# Designing a nanobody against phosphoglycolate phosphatase

How does a binder grip a surface where acidic side chains lie among exposed backbone and hydrophobic groups? Burying a charge costs it its water, so polar groups need partners while nonpolar ones need a close fit. A nanobody faces this problem on phosphoglycolate phosphatase from Myxococcia, whose sequence here may be one domain of the enzyme.

Target: MAEIKAIAFDFDGVVLENAHVKTEAFVELFAEYGAEAQARVKAHHLDNLGISRFKKFAWIYDNVLHEPLSEEQSKALGERFSALALDKVLAAPFVTGAREALTALVAHCPMFVVSGTPQEELDLIVDRRDLRSSFREVHGSPREKPVILADLLQRYKLSRDELLFIGDGMSDYKAAVAVGVEFLARDTPDLHDQWVSLEVELRPDLRTLVDVVRGWGRV

Starting nanobody: QVQLVESGGGLVQAGGSLRLSCAASGSSFIVLKVGWYRQAPGKQRELVATIFRGGGTTYADSVKGRFTISRDNAKNTVYLQMNSLKPEDTAVYYCRHVVRINGERYDYWGQGTQVTVSS

Structure prediction before any mutation:
Amino acid sequence: MAEIKAIAFDFDGVVLENAHVKTEAFVELFAEYGAEAQARVKAHHLDNLGISRFKKFAWIYDNVLHEPLSEEQSKALGERFSALALDKVLAAPFVTGAREALTALVAHCPMFVVSGTPQEELDLIVDRRDLRSSFREVHGSPREKPVILADLLQRYKLSRDELLFIGDGMSDYKAAVAVGVEFLARDTPDLHDQWVSLEVELRPDLRTLVDVVRGWGRV
Amino acid sequence: QVQLVESGGGLVQAGGSLRLSCAASGSSFIVLKVGWYRQAPGKQRELVATIFRGGGTTYADSVKGRFTISRDNAKNTVYLQMNSLKPEDTAVYYCRHVVRINGERYDYWGQGTQVTVSS
């Protein structure tokens, strides 16, 4: 009988309520290209929540702007995005129940962050929000979520049924499916119908996460 | 490899209650989710309720507040409690188990049990 022995968390919109801040900052980066370009940028960003900003930059330059993007330009965009967003991210409230769940679960199983946020920025946020002690490992970009999840399975000797990935975006779901790990959707109005259509288990926040983990397969 | 046995159907007056059961048996499987579906004469099969591995449940709008899906893992049985039954609930009810066996996903369906709600 398989039970959950480790938990991976997406960070934005799962631990902290900061998704809207990142959307606003991301769209602002492309203001010089006009409102039509910004609308396409926003649509792509919203369809790819949880994906590395650098992958989204590459897509935008290829598909919206039709311009080459150097490594130097991509890095500069990342720094501008961080400057637009950081203070607001550091001030964001926790998702309801997140602190309580992390505190209750830390003694029961290893927990990990698996995020598209650049590693150095993610480390800063985790440290400033006093979250380091809750997580055995904290993983950001440029490593991709499926790669990170597969690596965790191997290093912690977990079967796919024993790792739960909690995410709020379709990219999180796709990563979980690609690797074959268990998935719980942190539900939001924008994606609710999609989660229902996909028959994905969902919760509006993390208030019941301890019960979900401990009652896995129970009435 | 997995066998499902449904029971609890029958004839009931409008406003009454029934409890459907779906017992699963077999070797070496993990249940990922269980759904109850129904098919009325001349209509396509529709999802009524789902219970997920983590205990979450979902319901079709037409049954929300009246039907409750639950499970007893010790008996490997899933229930559908149907209250405040209406003639519109008349259908053959099927349980569906989505399971994992040796890393692979399989769907199993029960034989169906008739529910008839008289006016």
């Amino acid at each position: 009988m398989a039970e959950i022995k480790a938990i991976a968390f997406d960070f934005d919109g799962v631990v902290l309520e900061n998704a809207h801040v990142k959307t606003e900052a991301f769209v602002e980066l492309f203001a010089e290209y006009g409102a039509e370009a910004q609308a396409r940028v926003k649509a792509h960003h919203l369809d790819n929540l949880g994906i590395s900003r650098f992958k989204k930059f590459a897509w935008i330059y290829d598909n919206v702007l039709h311009e080459p993007l150097s490594e130097e330009q991509s890095k500069a965009l990342g720094e501008r995005f961080s400057a637009l967003a950081l203070d607001k991210v550091l001030a964001a409230p926790f998702v309801t129940g997140a602190r309580e769940a992390l505190t209750a679960l830390v003694a029961h199983c290893p927990m990990f962050v698996v995020s598209g946020t650049p590693q150095e920025e993610l480390d800063l946020i985790v440290d400033r929000r006093d979250l380091r002690s809750s997580f055995r490992e904290v993983h950001g970009s440029p490593r991709e979520k499926p790669v990170i999840l597969a690596d965790l399975l191997q290093r912690y000797k977990l079967s796919r049924d024993e790792l739960l990935f909690i995410g709020d975006g379709m990219s999180d779901y796709k990563a979980a499916v690609a690797v074959g790990v268990e998935f719980l959707a942190r539900d939001t109005p924008d994606l609710h119908d999609q989660w229902v259509s996909l028959e994905v288990e969902l919760r509006p926040d993390l208030r019941t996460l301890v019960d979900v983990v401990r009652g896995w397969g129970r009435v | 490899q997995v066998q499902l046995v449904e029971s609890g159907g029958g004839l009931v007056q409008a406003g009454g209650s029934l409890r459907l059961s779906c017992a699963a048996s077999g070797s070496s499987f993990i249940v990922l989710k269980v759904g109850w579906y129904r098919q009325a004469p001349g209509k396509q099969r529709e999802l009524v309720a789902t219970i997920f591995r983590g205990g979450g449940t979902t319901y079709a709008d037409s049954v929300k507040g009246r039907f409750t899906i639950s499970r007893d893992n010790a008996k490997n049985t899933v229930y559908l409690q149907m209250n405040s039954l209406k003639p519109e609930d008349t259908a053959v009810y099927y349980c569906r188990h989505v399971v994992r066996i040796n890393g692979e996903r399989y769907d199993y369906w029960g034989q169906g049990t008739q529910v008839t709600v008289s006016s």

All structures and binding effects described here are predicted by computation, not measured. Numbering runs sequentially along each chain, without an antibody scheme. Mutations always belong to the nanobody, and each design is compared with the parent sequence, the best one so far.

## Design 1: I30L, R96Q, R100T

What happens when CDR1 takes I30L and CDR3 takes R96Q and R100T?

Result: The design scores far below the parent sequence. In the parent, I30 rests against target A2, R96 forms a salt bridge with target E199, and R100 pairs with target D161 and E182. The mutant has no reliable predicted placement. Neutral glutamine and threonine cannot replace those ion pairs, which probably matters more than the conservative leucine swap.

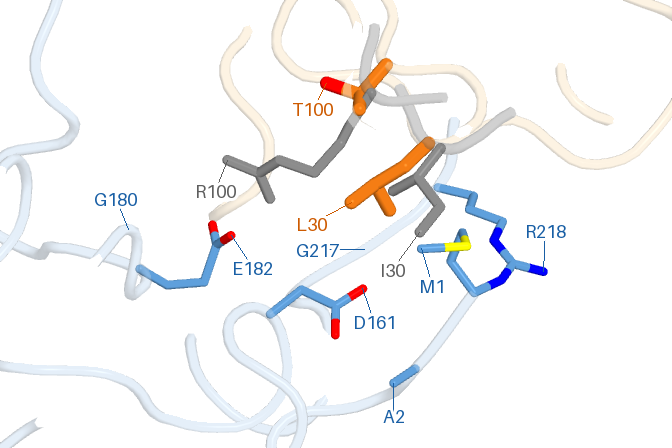
I30L and R100T near target A2, D161 and E182, with old side chains gray, new ones orange and target residues blue. In every panel, a dashed line is a polar contact in that particular model; the discussion ignores those that don't recur across predictions.

## Design 2: K33R, G55R, G56R

How does the calculation treat three new arginines, K33R in CDR1 and G55R and G56R in CDR2?

Result: It disfavors them. The parent's K33 makes a salt bridge and a hydrogen bond with target E199, while both glycines bond through their backbones to target E201. The mutant's position is uncertain. Extra positive charge might seem to suit these glutamates, but bulky side chains may disturb the close backbone approach.

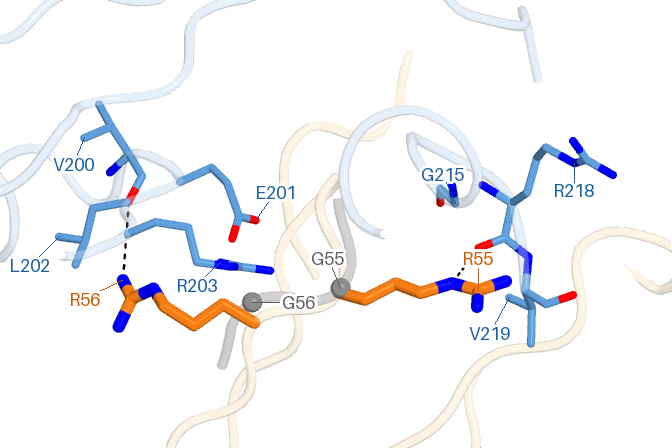
G55R and G56R beside target E201, R203 and R218.

## Design 3: F52N, R53F, G56E

What follows from F52N, R53F and G56E, all in CDR2?

Result: The design ranks much worse. F52 originally lies across target E199, V200 and E201. R53 pairs with target E182, packs against W216 and hydrogen-bonds to the A2 and G217 backbones. No dependable complex emerges for the mutant. Plausibly, asparagine covers too little surface, phenylalanine cannot form the ion pair, and E56 repels target E201.

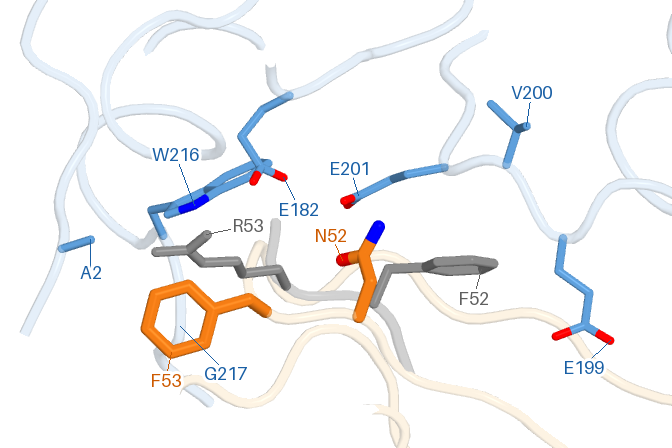
F52N and R53F, overlaid on the parent's pose, with target E182, E199, V200 and W216.

## Design 4: G54V, R96K

How do G54V in CDR2 and R96K in CDR3 fare together?

Result: They are strongly disfavored by the calculation. The parent's G54 backbone hydrogen-bonds to target E201 and R203, and R96 pairs with target E199. The mutant cannot be placed with confidence. Lysine keeps the charge, so crowding by branched valine is a reasonable suspect, though lysine's shorter reach could contribute.

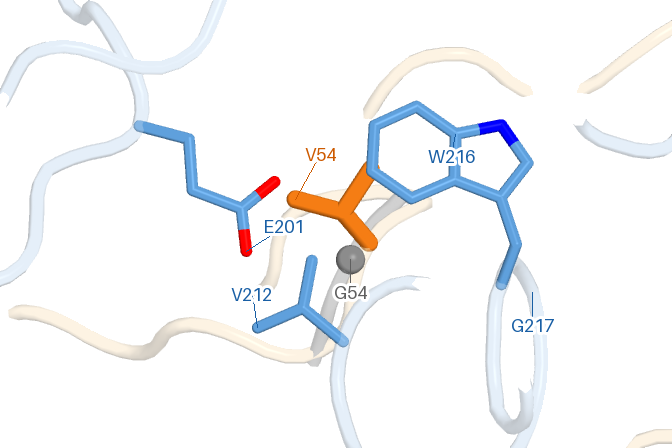
G54V, overlaid on the parent's pose, near target E201, V212 and W216.

## Design 5: G56P, G103R

What is the effect of G56P in CDR2 with G103R in CDR3?

Result: This pair falls far below the parent sequence in score. G103 has no lasting target contact in the parent, whereas the G56 backbone bonds to target E201. The mutant's binding geometry is unresolved. Proline lacks an amide hydrogen and restricts backbone angles, so it may disrupt that bond.

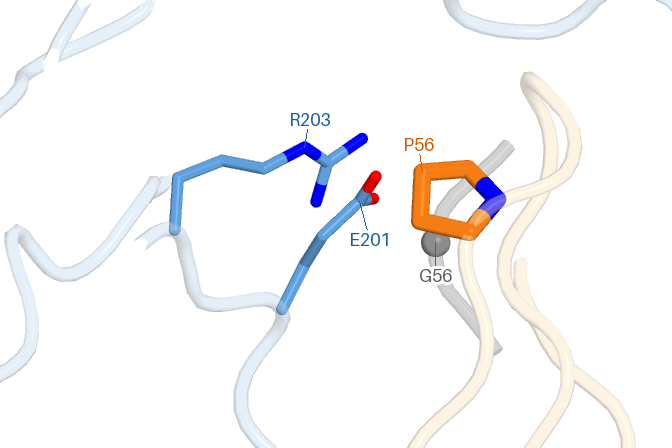
G56P next to target E201 and R203.

## Design 6: K33M, R53W, G56N

Where do K33M in CDR1 and R53W and G56N in CDR2 leave the design?

Result: It ranks far worse, and the prediction settles on no clear arrangement. Methionine and tryptophan offer hydrophobic surface but remove the charges that pair K33 with target E199 and R53 with target E182. Those acids may be left without partners, while asparagine may strain the glycine-rich turn at target E201.

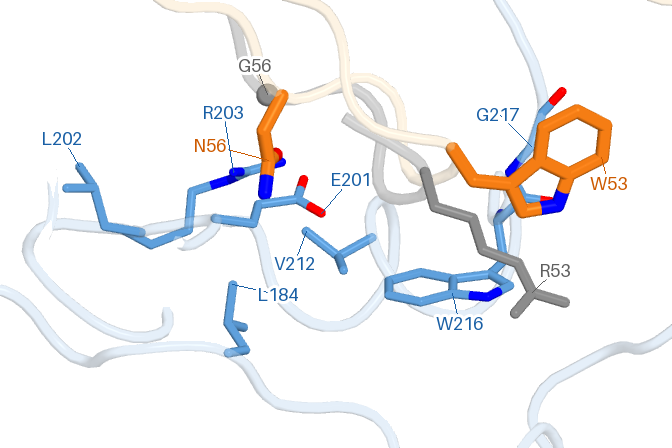
R53W and G56N, overlaid on the parent's pose, near target E201, R203 and W216.

## Design 7: T58M, I101L, D107E

What comes of T58M in CDR2 with I101L and D107E in CDR3?

Result: The calculation favors this design, and it becomes the parent sequence. T58 makes no steady contact, but M58 reaches target V196 and L202. Positions 101 and 107 have no persistent target contact before or after. Methionine's long, flexible, nonpolar side chain suits this hydrophobic patch and is the likeliest explanation, although it is not tested alone.

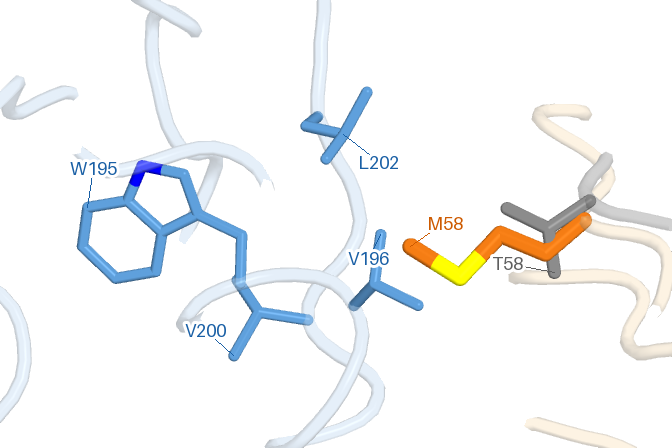
T58M beside target W195, V196, V200 and L202.

## Design 8: I51D, F52Q, G55R

How does CDR2 respond to I51D, F52Q and G55R?

Result: The design scores well below its parent, a large drop, and its placement is unreliable. I51 does not engage the target, but this position usually faces the nanobody core, where aspartate could destabilize the fold. Glutamine also removes the ring covering target E199 to E201, and arginine adds bulk where G55 bonds to target E201.

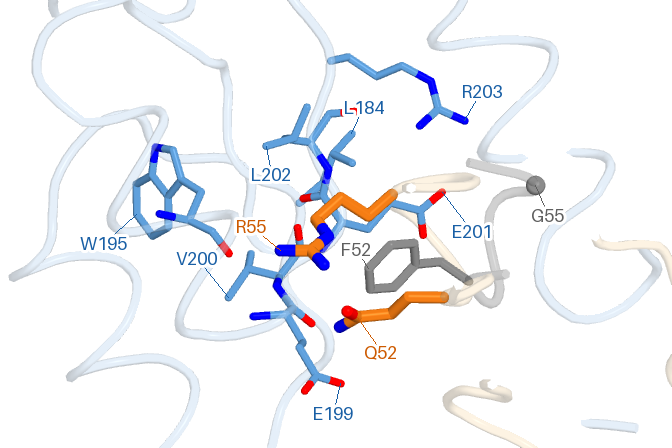
F52Q and G55R, overlaid on the parent's pose, with target E199, V200, E201 and R203.

## Design 9: S28D, V34P

What do S28D and V34P do in CDR1?

Result: The design ranks better and is carried forward. Neither position holds a target contact before or after. Elsewhere, M58 gains packing against target E199 and loses it against L202, K33 loses its salt bridge to target E199, and framework N73 leaves target R218. These shifts do not explain the gain, which might reflect a change in loop shape.

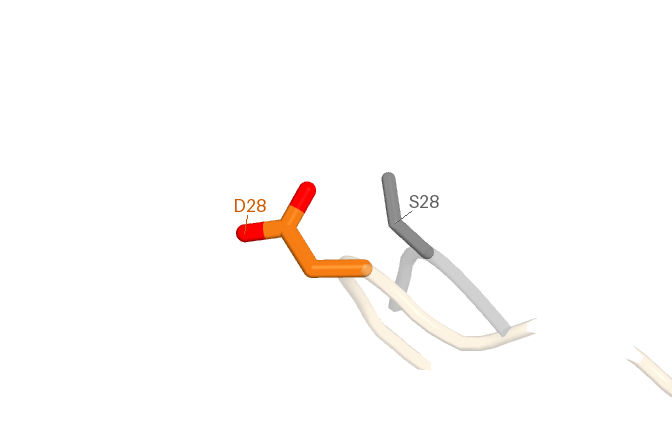
S28D, with no target residue close enough to be drawn.

## Design 10: L32W, G55S

How do L32W in CDR1 and G55S in CDR2 compare with the parent sequence?

Result: They score below it. L32 only grazes target D161, and the larger W32 finds no stable contact. S55 preserves the backbone hydrogen bond to target E201, so that bond does not strictly require glycine. The contacts leave the cause of the decline unclear.

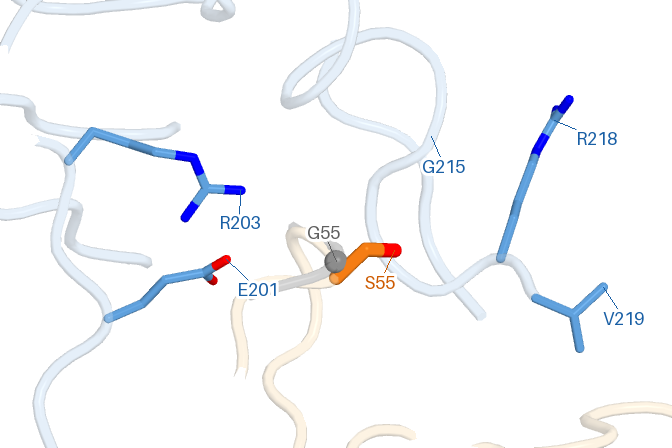
G55S near target E201, R203 and R218.

## Design 11: G54I, M58A, R100H

What happens with G54I and M58A in CDR2 plus R100H in CDR3?

Result: The calculation heavily disfavors the combination and gives no trustworthy complex. Isoleucine may crowd the G54 backbone bonds to target E201 and R203. Alanine is probably too short to replace M58 against target V196 and E199, and mostly neutral histidine is a poor substitute for R100 opposite target D161.

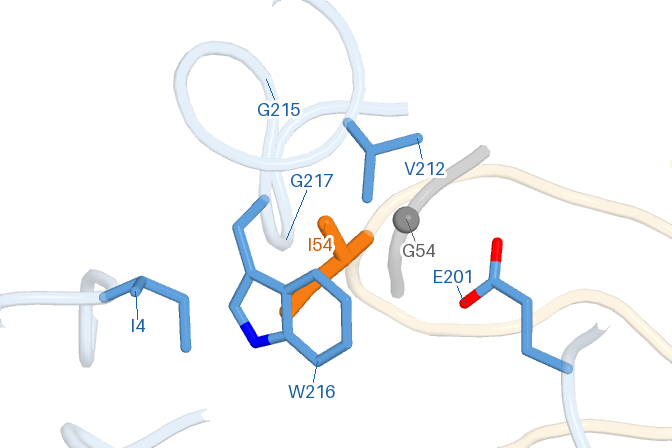
G54I, overlaid on the parent's pose, near target E201, V212 and W216.

## Design 12: K33T, F52W, R53Y

How does the design rank with K33T in CDR1 and F52W and R53Y in CDR2?

Result: It ranks much worse, with no well-defined orientation on the target. Threonine may not reach the target E199 backbone as K33 does, and tryptophan may be too large for the space F52 fills. Tyrosine could pack on target W216, but like the other aromatics tried at 53, it cannot form a salt bridge with target E182.

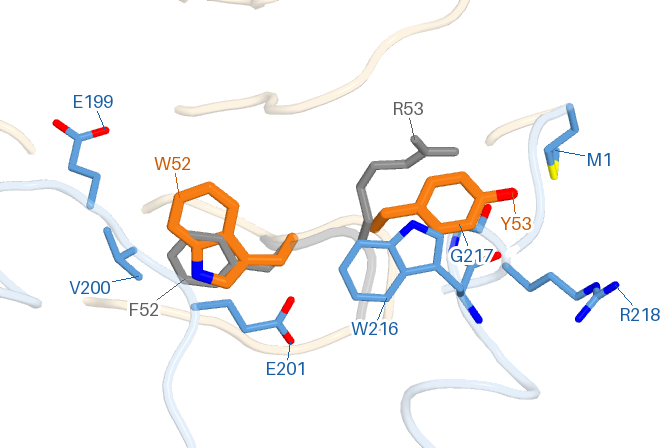
F52W and R53Y, overlaid on the parent's pose, with target E199, E201, W216 and G217.

## Design 13: F52L, G55S, R96Y

What results from F52L and G55S in CDR2 with R96Y in CDR3?

Result: The score lands far below the parent's, and the modelled placement is doubtful. Leucine lacks the flat face that F52 presents to target E199 to E201, and tyrosine removes the charge R96 offers target E199. Since S55 keeps its backbone bond in design 10, the other two mutations are likelier causes.

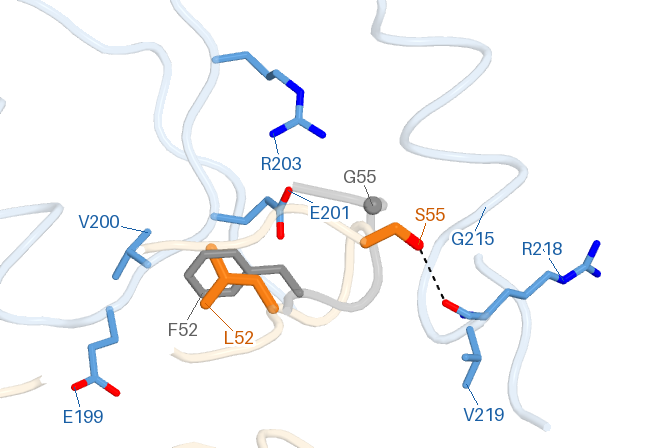
F52L and G55S alongside target E199, V200, E201 and R203.

## Design 14: G54Y, M58G

What is predicted for G54Y and M58G in CDR2?

Result: The pair is sharply disfavored, and no convincing complex forms in the model. Glycine at 58 removes the side chain that touches target V196 and E199. Tyrosine at 54, like valine and isoleucine, may be too bulky for the backbone to approach target E201 and R203.

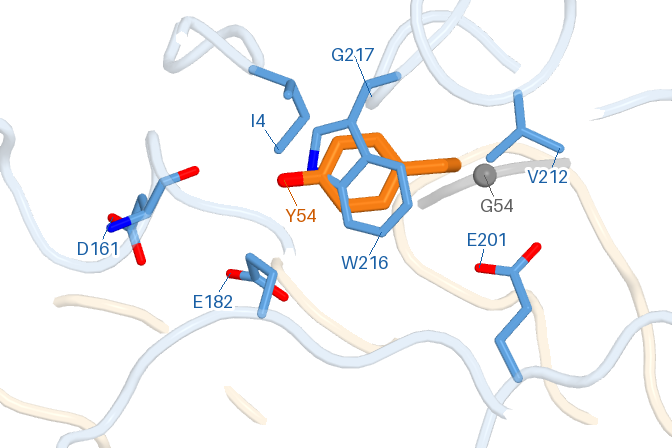
G54Y, overlaid on the parent's pose, near target E182, E201, V212 and W216.

## Design 15: T57L, N102G, Y106L

How do T57L in CDR2 and N102G and Y106L in CDR3 fare?

Result: The design scores above the parent sequence and replaces it. None of these positions makes a steady target contact in either version. K33 regains its salt bridge with target E199, while N73 loses a hydrogen bond to the target G217 backbone. An indirect adjustment of the loops is plausible, but no single mutation can be credited.

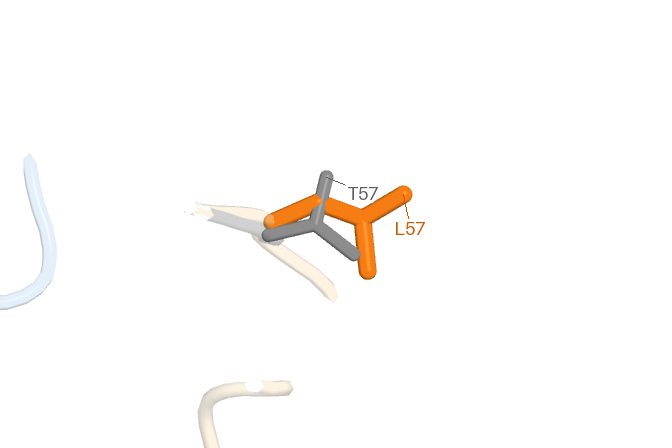
T57L, with no target residue near enough to be shown.

## What this target asks of a binder

Design 15 is the best overall, ranking far better than the start, with a confidently predicted interface. It carries S28D, V34P, T57L, T58M, I101L, N102G, Y106L and D107E.

Final nanobody: QVQLVESGGGLVQAGGSLRLSCAASGSDFIVLKPGWYRQAPGKQRELVATIFRGGGLMYADSVKGRFTISRDNAKNTVYLQMNSLKPEDTAVYYCRHVVRLGGERLEYWGQGTQVTVSS

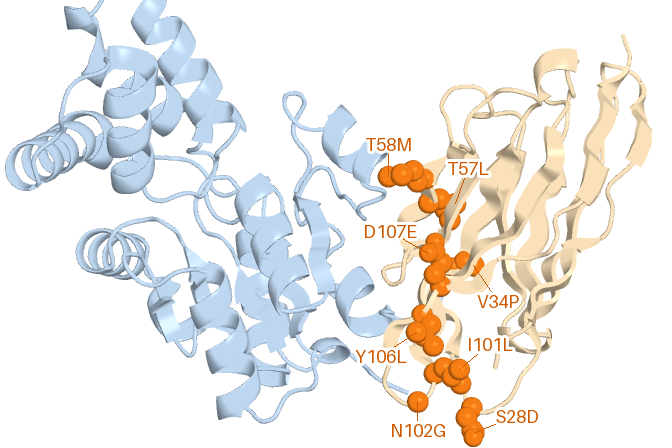
The final complex, with the target pale blue, the binder pale orange and side chains that differ from the start as orange spheres.

The predictions favor positive side chains facing the target's acids: K33 at E199, R53 at E182, R100 at D161, and R105 at both D161 and E182. R53 also packs against target W216 and bonds backbone to backbone with G217. R96 pairs with target E199 in earlier designs, and although that contact is absent from the final model, every design replacing it ranks far worse.

In CDR2, they favor phenylalanine at 52 across target E199 to E201, glycines at 54 to 56 for backbone bonds to target E201 and R203, and a long nonpolar side chain at 58 against target V196. Framework Y37 and L47 help enclose target E199, and R71 rests on target V219.

The calculation disfavors designs that neutralize the basic residues, replace F52, shorten M58 or add bulk to the glycine turn. Because mutations always come in groups, these individual preferences are inferences. All the predicted gains come from keeping the existing contact residues and changing positions around them.